The target is a multidrug transporter from the Terrabacteria group.

Target sequence: MRNDVNESDWKLFRERIVGWQEAFMEKLIAEYAIILQDGSKYASERFWEIEKRIKEDKRLSGVMCERRRSMLLSNMISLYREGAITDDDLEGFSDELLRRVRDANANDGE

Starting minibinder sequence: MSLKEELIKALREAIDRAMEGIEKYGPSMDRPFRELAKILSNKLERARSTDDEEEIREIKSQYENMLVALAIVEKVAEKQ

This is the structural model for those sequences.
Amino acid sequence: MRNDVNESDWKLFRERIVGWQEAFMEKLIAEYAIILQDGSKYASERFWEIEKRIKEDKRLSGVMCERRRSMLLSNMISLYREGAITDDDLEGFSDELLRRVRDANANDGE
Amino acid sequence: MSLKEELIKALREAIDRAMEGIEKYGPSMDRPFRELAKILSNKLERARSTDDEEEIREIKSQYENMLVALAIVEKVAEKQ
């Protein structure tokens, strides 16, 4: 069964996910500032672009994800793909989880 | 130095600052710094191609707004 969860990995994920999402959303806020400051566009254009960006971004795991054991691997894959977590953030997780996260993202990028 | 020449110099410096951000803060912040560099480069090209003083003042106003965005991006990058 490929859905077995390493309990150490699950505990660590639960400890880190809020911090990861806060840092990721700080980066999104920086990008929104670029949109808001673009004086070459009307205020209404900037307003609706922000609304569109937030609507799209709330679908990202770095913004919202289900915190279930069975979704640990898929969440980690999505977070890594989105840039919400980096190799440094993976420190402390099991070698098996790291291998699966890196393999999934390497194959998708090919 | 003319208003146009001052604006061109300021835009070059802002572009350099955005490019330095890409190198200094690493790949996690690349996207916003690259976008700023791109926007500022387009404004530099506009500034070089016009002698219309009203257009130069408009570009200067837009440049000032982009400096606000650049400062925000840099502040976020320092926290990462």

All structures and binding outcomes described here are computed predictions, not laboratory measurements.

Problem: Is changing the binder's valine 73 to leucine predicted to help or harm binding?

Solution: It harms predicted binding severely. Val73, on the binder's third helix, rests against the target's Ala30 and Ile34, and with leucine the binder can no longer be placed reliably. The space may be too tight for a longer side chain. The starting design remains the template, the best design so far and the one that receives each edit.

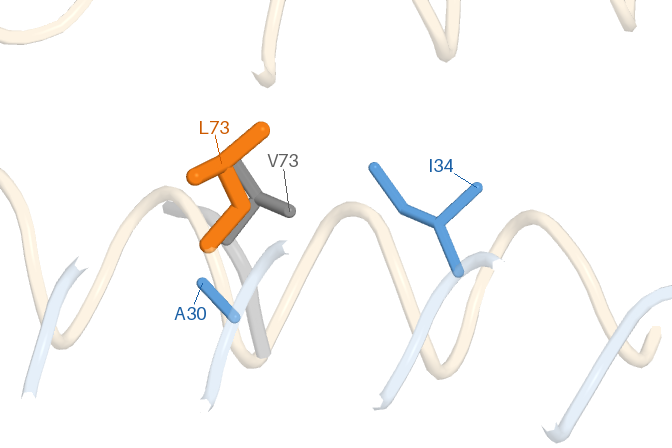
Valine 73 to leucine, with the old side chain in gray, the new one in orange, and the target's Ala30 and Ile34 in blue. These views use one predicted model apiece and draw its polar contacts as dashes; the text goes by what most predictions agree on, which may be fewer bonds.

Problem: True or false: changing the binder's serine 28 to threonine is expected to cost some binding.

Solution: False; predicted binding is about the same. Ser28, on the second helix, only grazes the target's Lys27. Threonine keeps the hydroxyl, adds a methyl group and brushes the target's Thr86 as well, but such light contact seems to count for little. The edit is not kept.

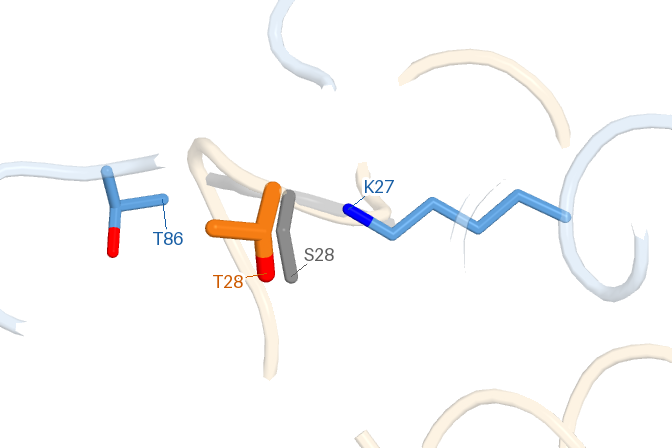
Serine 28 to threonine, with the target's Lys27 and Thr86.

Problem: What do two binder edits together, serine 28 to aspartate and leucine 36 to methionine, do to the modelled interaction?

Solution: They loosen it, and the template stays. Asp28 skims the target's Lys27 and Thr86, while Met36, also on the second helix, lies against the target's Ile34 as leucine does. Elsewhere, the binder's Pro32 loses its packing against the target's Glu31. Either the new charge or the more flexible methionine could be responsible.

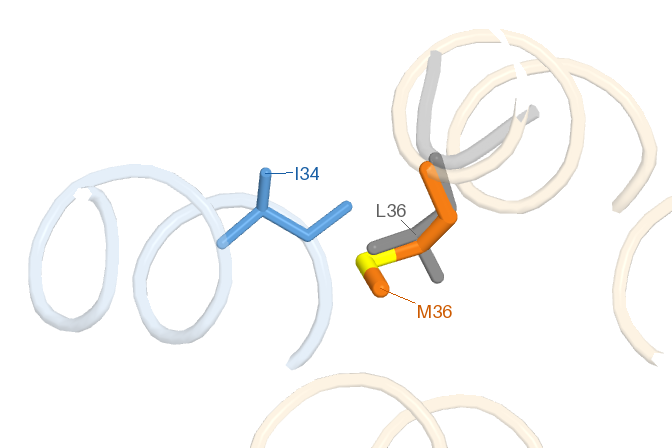
Leucine 36 to methionine, with the target's Ile34.

Problem: Is the variant with valine 76 to tryptophan predicted to be a stronger binder than the template?

Solution: No, far weaker, and it is dropped. The binder's Val76 sits on the third helix among the target's Glu26, Lys27 and Ala30. With tryptophan, no dependable arrangement of the complex emerges. The large ring probably cannot fit where a compact valine lies close to the target helix.

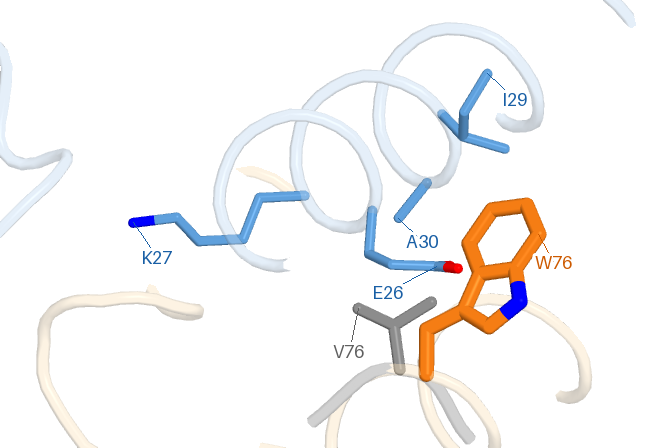
Valine 76 to tryptophan, with the target's Glu26, Lys27, Ile29 and Ala30.

Problem: Is computed binding worse or better after changing the binder's arginine 31 to asparagine?

Solution: Much worse, so arginine stays. From the second helix, Arg31 forms a salt bridge with the target's Glu31, although it also lies near the like charge of the target's Arg53. The asparagine variant has no trustworthy bound structure. Asparagine is short and neutral, which suggests that the salt bridge is worth more than any relief from repulsion.

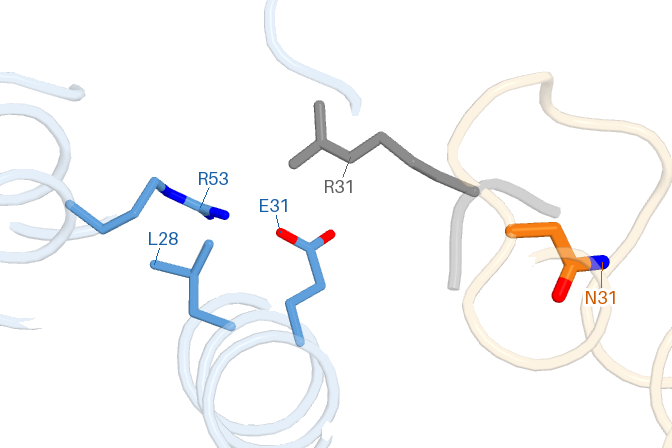
Arginine 31 to asparagine, with the target's Leu28, Glu31 and Arg53.

Problem: Is changing the binder's glutamine 62 to lysine expected to enhance or reduce affinity?

Solution: It is expected to reduce affinity sharply, and the template is unchanged. Gln62, on the third helix, lies against the target's loop residues Gly39 and Ser40. With lysine, the binder's placement is too uncertain to read contacts from. A longer, positively charged side chain may suit this loop less well than a neutral amide.

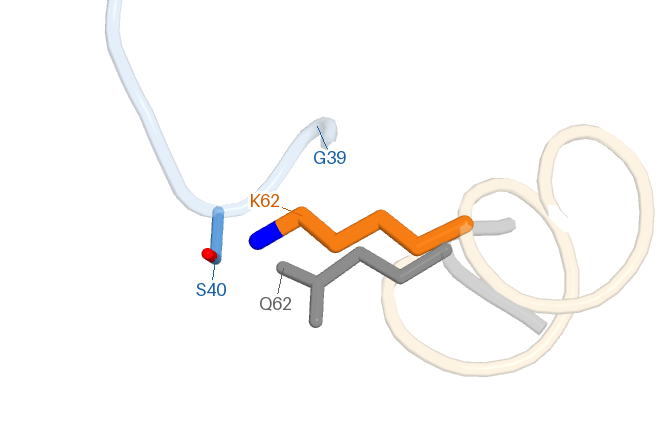
Glutamine 62 to lysine, with the target's Gly39 and Ser40.

Problem: Does changing the binder's glutamine 80 to isoleucine help or harm predicted binding?

Solution: Neither, really. Gln80, the binder's last residue, leans on the target's Lys27. Isoleucine keeps that contact and reaches the target's Ala23, while the binder's Lys79 gains a salt bridge to the target's Glu26. These additions bring no clear benefit, perhaps because a chain end is mobile, and the template keeps glutamine.

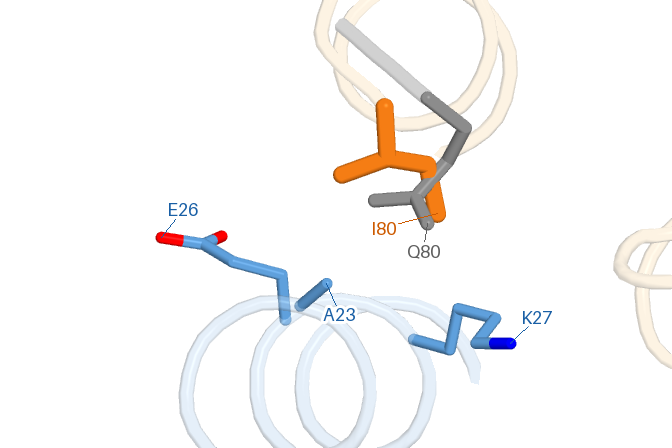
Glutamine 80 to isoleucine, with the target's Ala23, Glu26 and Lys27.

Problem: True or false: changing the binder's glutamine 62 to aspartate and valine 73 to serine would cost some predicted binding.

Solution: True, predicted binding falls, and neither edit is kept. Asp62 holds on to the target's Gly39 but not Ser40. Ser73 leaves the target's Ile34 and scarcely reaches Ala30. New packing by the binder's Arg31, Pro32 and Gln80, against the target's Glu31, Ala30 and Ala23 respectively, does not compensate. Lost hydrophobic contact at position 73 is a plausible cause, but the two edits cannot be separated.

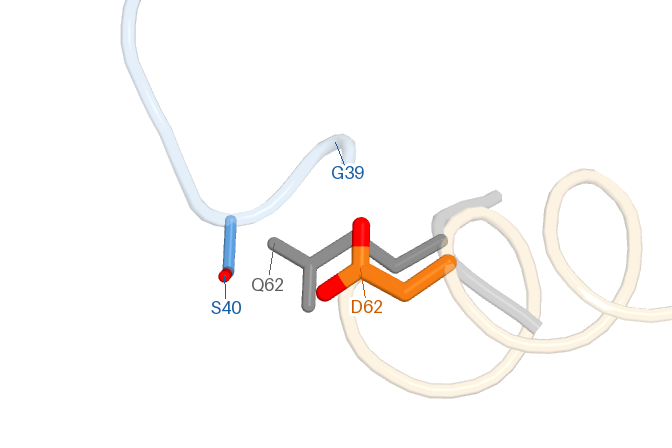
Glutamine 62 to aspartate, with the target's Gly39 and Ser40.

Problem: What happens to the modelled interaction on changing the binder's lysine 43 to asparagine and valine 76 to histidine?

Solution: It loosens greatly, and the template stands. Lys43, on the second helix, has only a glancing contact with the target's Ser40, whereas Val76 nestles against the target's Glu26, Lys27 and Ala30. The variant cannot be positioned with confidence. The earlier tryptophan result points toward a ring at position 76 as the trouble, though losing the lysine's charge may also matter.

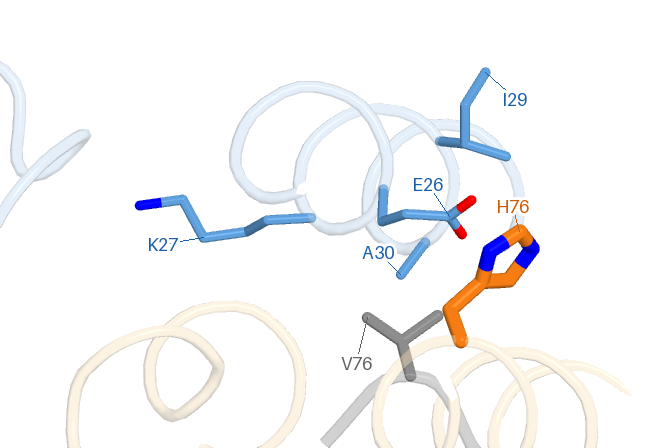
Valine 76 to histidine, with the target's Glu26, Lys27, Ile29 and Ala30.

Problem: Is predicted binding worse or better after changing the binder's glutamate 35 to valine?

Solution: Worse, so glutamate stays. Both side chains reach from the second helix to the target's Ile34, so the contacts do not explain the loss. One possibility is that valine, which branches close to the backbone, supports the helix less well than glutamate.

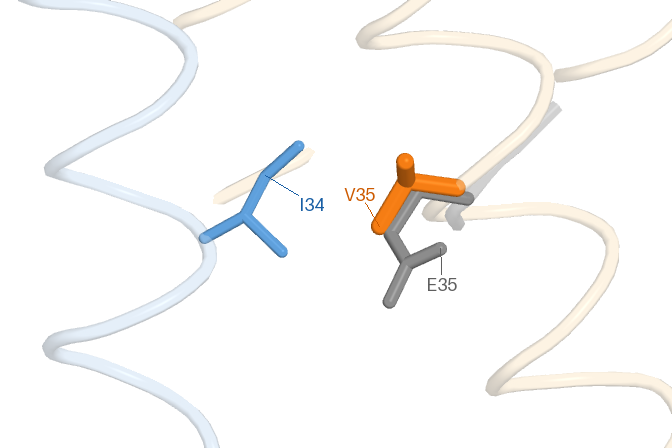
Glutamate 35 to valine, with the target's Ile34.

Problem: Are the binder edits leucine 36 to alanine and lysine 38 to glutamate together expected to enhance or reduce affinity?

Solution: They are expected to reduce it, and both are discarded. Ala36 hardly reaches the target's Ile34, which leucine covers, and position 38, on the same helix, has no lasting target contact in either form. The binder's Glu35 and Val68 lose contact with the target's Ile34 and Gln37. In exchange, its Ile39 and Lys43 engage the target's Asp38, and its Ala69 meets the target's Ala33. Uncovering Ile34 may be the main cost, but the charge reversal cannot be excluded.

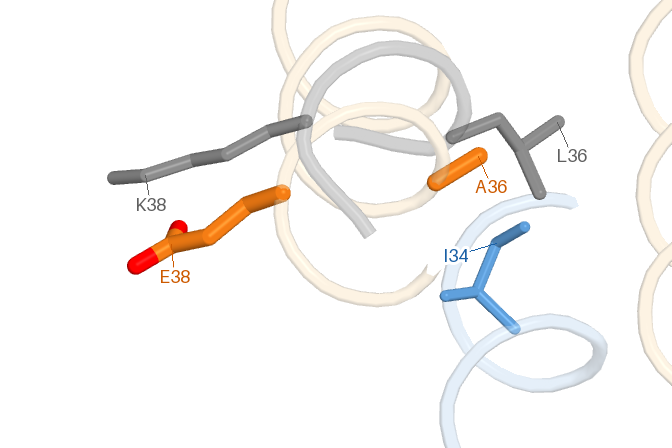
Leucine 36 to alanine and lysine 38 to glutamate, with the target's Ile34.

Problem: Is changing the binder's methionine 29 to tryptophan predicted to help or harm binding?

Solution: It helps, and this variant becomes the template. Both residues lie on the second helix against the target's Lys27, but the flat ring may offer the lysine's long carbon chain a better surface. The binder's Ser28 gains a backbone hydrogen bond to Lys27, and its Lys43 forms a salt bridge with the target's Asp38. Its Gln80 leaves Lys27 and hydrogen-bonds to the backbone of the target's Ala23. The predicted gain comes even though the binder's Glu35 and Val68 lose their packing against the target's Ile34 and Gln37.

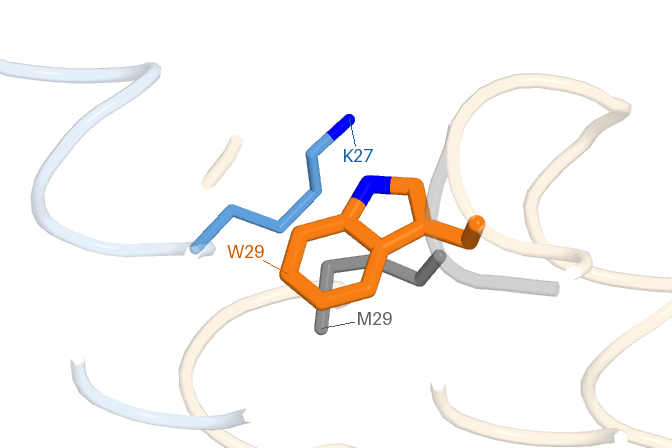
Methionine 29 to tryptophan, with the target's Lys27.

Problem: True or false: changing the binder's arginine 31 to histidine and asparagine 65 to tyrosine is expected to cost some binding.

Solution: True, and the predicted loss is large, so the template stays. His31 makes only faint contact with the target's Glu31, and the salt bridge is gone. Tyr65, on the third helix, meets the target's Gln37 just as asparagine does. The result fits a need for arginine's reach and charge, although this pair alone cannot apportion the loss.

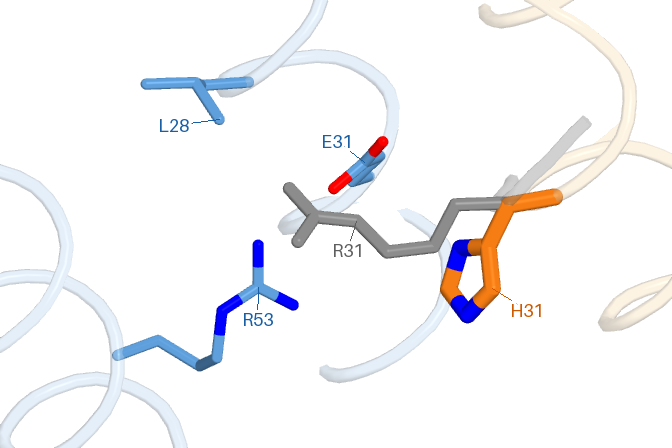
Arginine 31 to histidine, with the target's Leu28, Glu31 and Arg53.

Problem: With Trp29 now in the template, what does changing the binder's valine 73 to leucine do to the modelled interaction?

Solution: It loosens it greatly, as before, and valine stays. Val73 fits snugly against the target's Ala30 and Ile34, whereas Leu73 only grazes them. That a larger side chain makes poorer contact suggests that shape matters here, and that being hydrophobic is not enough.

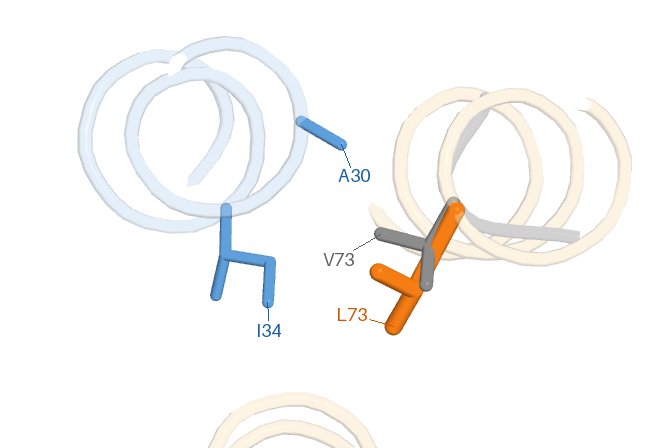
Valine 73 to leucine, with the target's Ala30 and Ile34.

Problem: Is the variant with tryptophan 29 to methionine and asparagine 65 to alanine predicted to be a stronger binder than the template?

Solution: No, weaker, and it is set aside. Met29 still meets the target's Lys27, and Ala65 the target's Gln37. The binder's Glu35 and Val68 regain their packing, but its Ile72 and Gln80 stop packing against the target's Ala30 and Ala23. Undoing the favorable tryptophan edit probably accounts for some of the loss, while alanine's share is unknown.

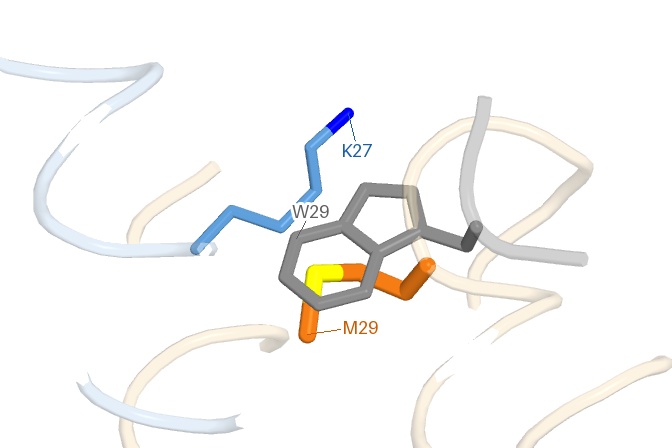
Tryptophan 29 to methionine, with the target's Lys27.

Problem: Is computed binding worse or better after changing the binder's asparagine 65 to serine?

Solution: Neither; it is essentially unchanged, and the template keeps asparagine. Both small polar residues sit against the target's Gln37, so this contact does not appear to depend on asparagine's amide group.

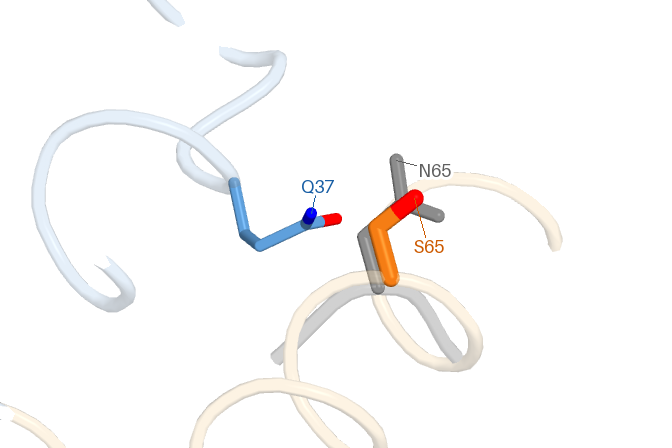
Asparagine 65 to serine, with the target's Gln37.

Problem: Is changing the binder's asparagine 65 to tyrosine, on its own, expected to enhance or reduce affinity?

Solution: It is expected to reduce affinity, and is not kept. Contact with the target's Gln37 persists, so the contacts offer no clear cause, though tolerance of serine suggests that the ring is too bulky. The loss is smaller than when histidine 31 accompanies this edit, which implies that replacing the binder's Arg31 carries its own cost.

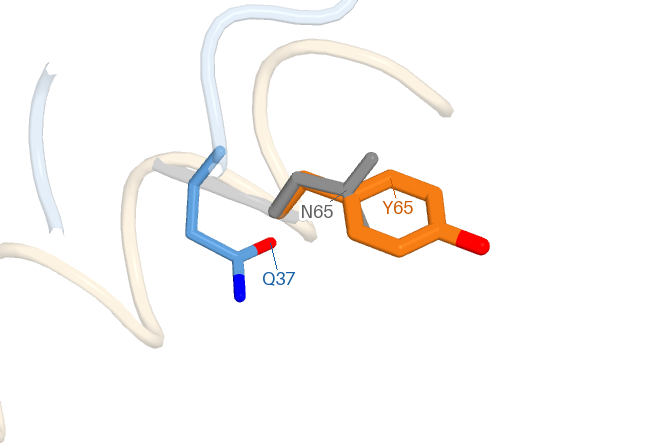
Asparagine 65 to tyrosine, with the target's Gln37.

Problem: Do the binder edits proline 32 to alanine and isoleucine 39 to arginine together help or harm predicted binding?

Solution: They help, and both enter the template. On the second helix, Ile39 only brushes the target's Ile34 and Asp38. Arg39 lies against both and forms salt bridges with the target's Asp38 and Glu49, while the binder's Glu35 returns to Ile34. Ala32 keeps proline's contact with the target's Glu31 and may make the helix more regular. The charge pairing is an attractive explanation, but neither edit is tested alone.

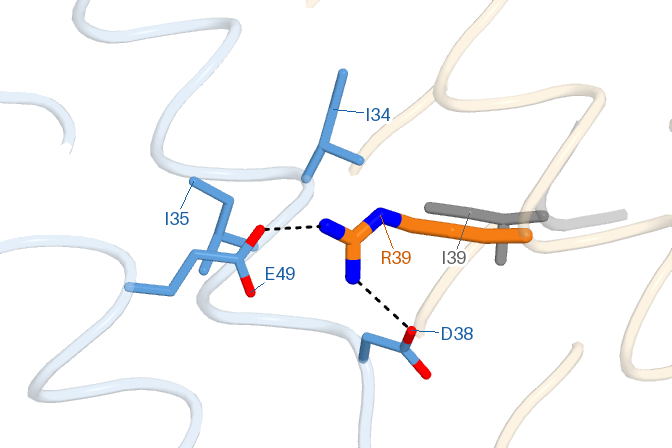
Isoleucine 39 to arginine, with the target's Ile34, Ile35, Asp38 and Glu49.

This last variant is the best overall. It carries methionine 29 to tryptophan, proline 32 to alanine and isoleucine 39 to arginine, and is predicted to bind far better than the starting design, with a confidently modelled interface.

Final sequence: MSLKEELIKALREAIDRAMEGIEKYGPSWDRAFRELAKRLSNKLERARSTDDEEEIREIKSQYENMLVALAIVEKVAEKQ

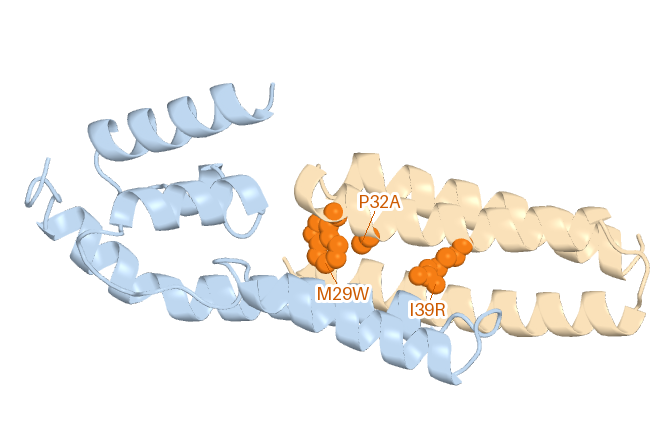
The whole final complex, with the target in pale blue, the binder in pale orange, and the side chains that differ from the start as orange spheres.

The predictions favor a binder that lays two helices along the target from Ala23 to Ser40, with a close hydrophobic fit at the center. There the binder's Leu36, Ala69, Ile72, Val73 and Val76 cover the target's Ala30, Ala33 and Ile34, and compact valine is the best residue tried at both 73 and 76. The binder's Asn65, Met66 and Val68 surround the target's Gln37, with either asparagine or serine acceptable at 65, and its neutral Gln62 meets the adjoining loop.

Around that center, the predictions favor long, positive side chains facing the target's acids: binder Arg31 toward Glu31, Lys43 toward Asp38, and Arg39, introduced alongside Ala32, toward Asp38 and Glu49. They also favor a broad aromatic ring at binder position 29 against the target's Lys27. Threonine at binder position 28 and isoleucine at 80 are tolerated without clear gain.

In the binder, the predictions argue against leucine at 73, rings at 65 or 76, shorter neutral replacements for Arg31, lysine at 62 and valine at 35. Replacing Leu36 or shrinking Val73 also looks unfavorable, though that evidence comes only from paired edits.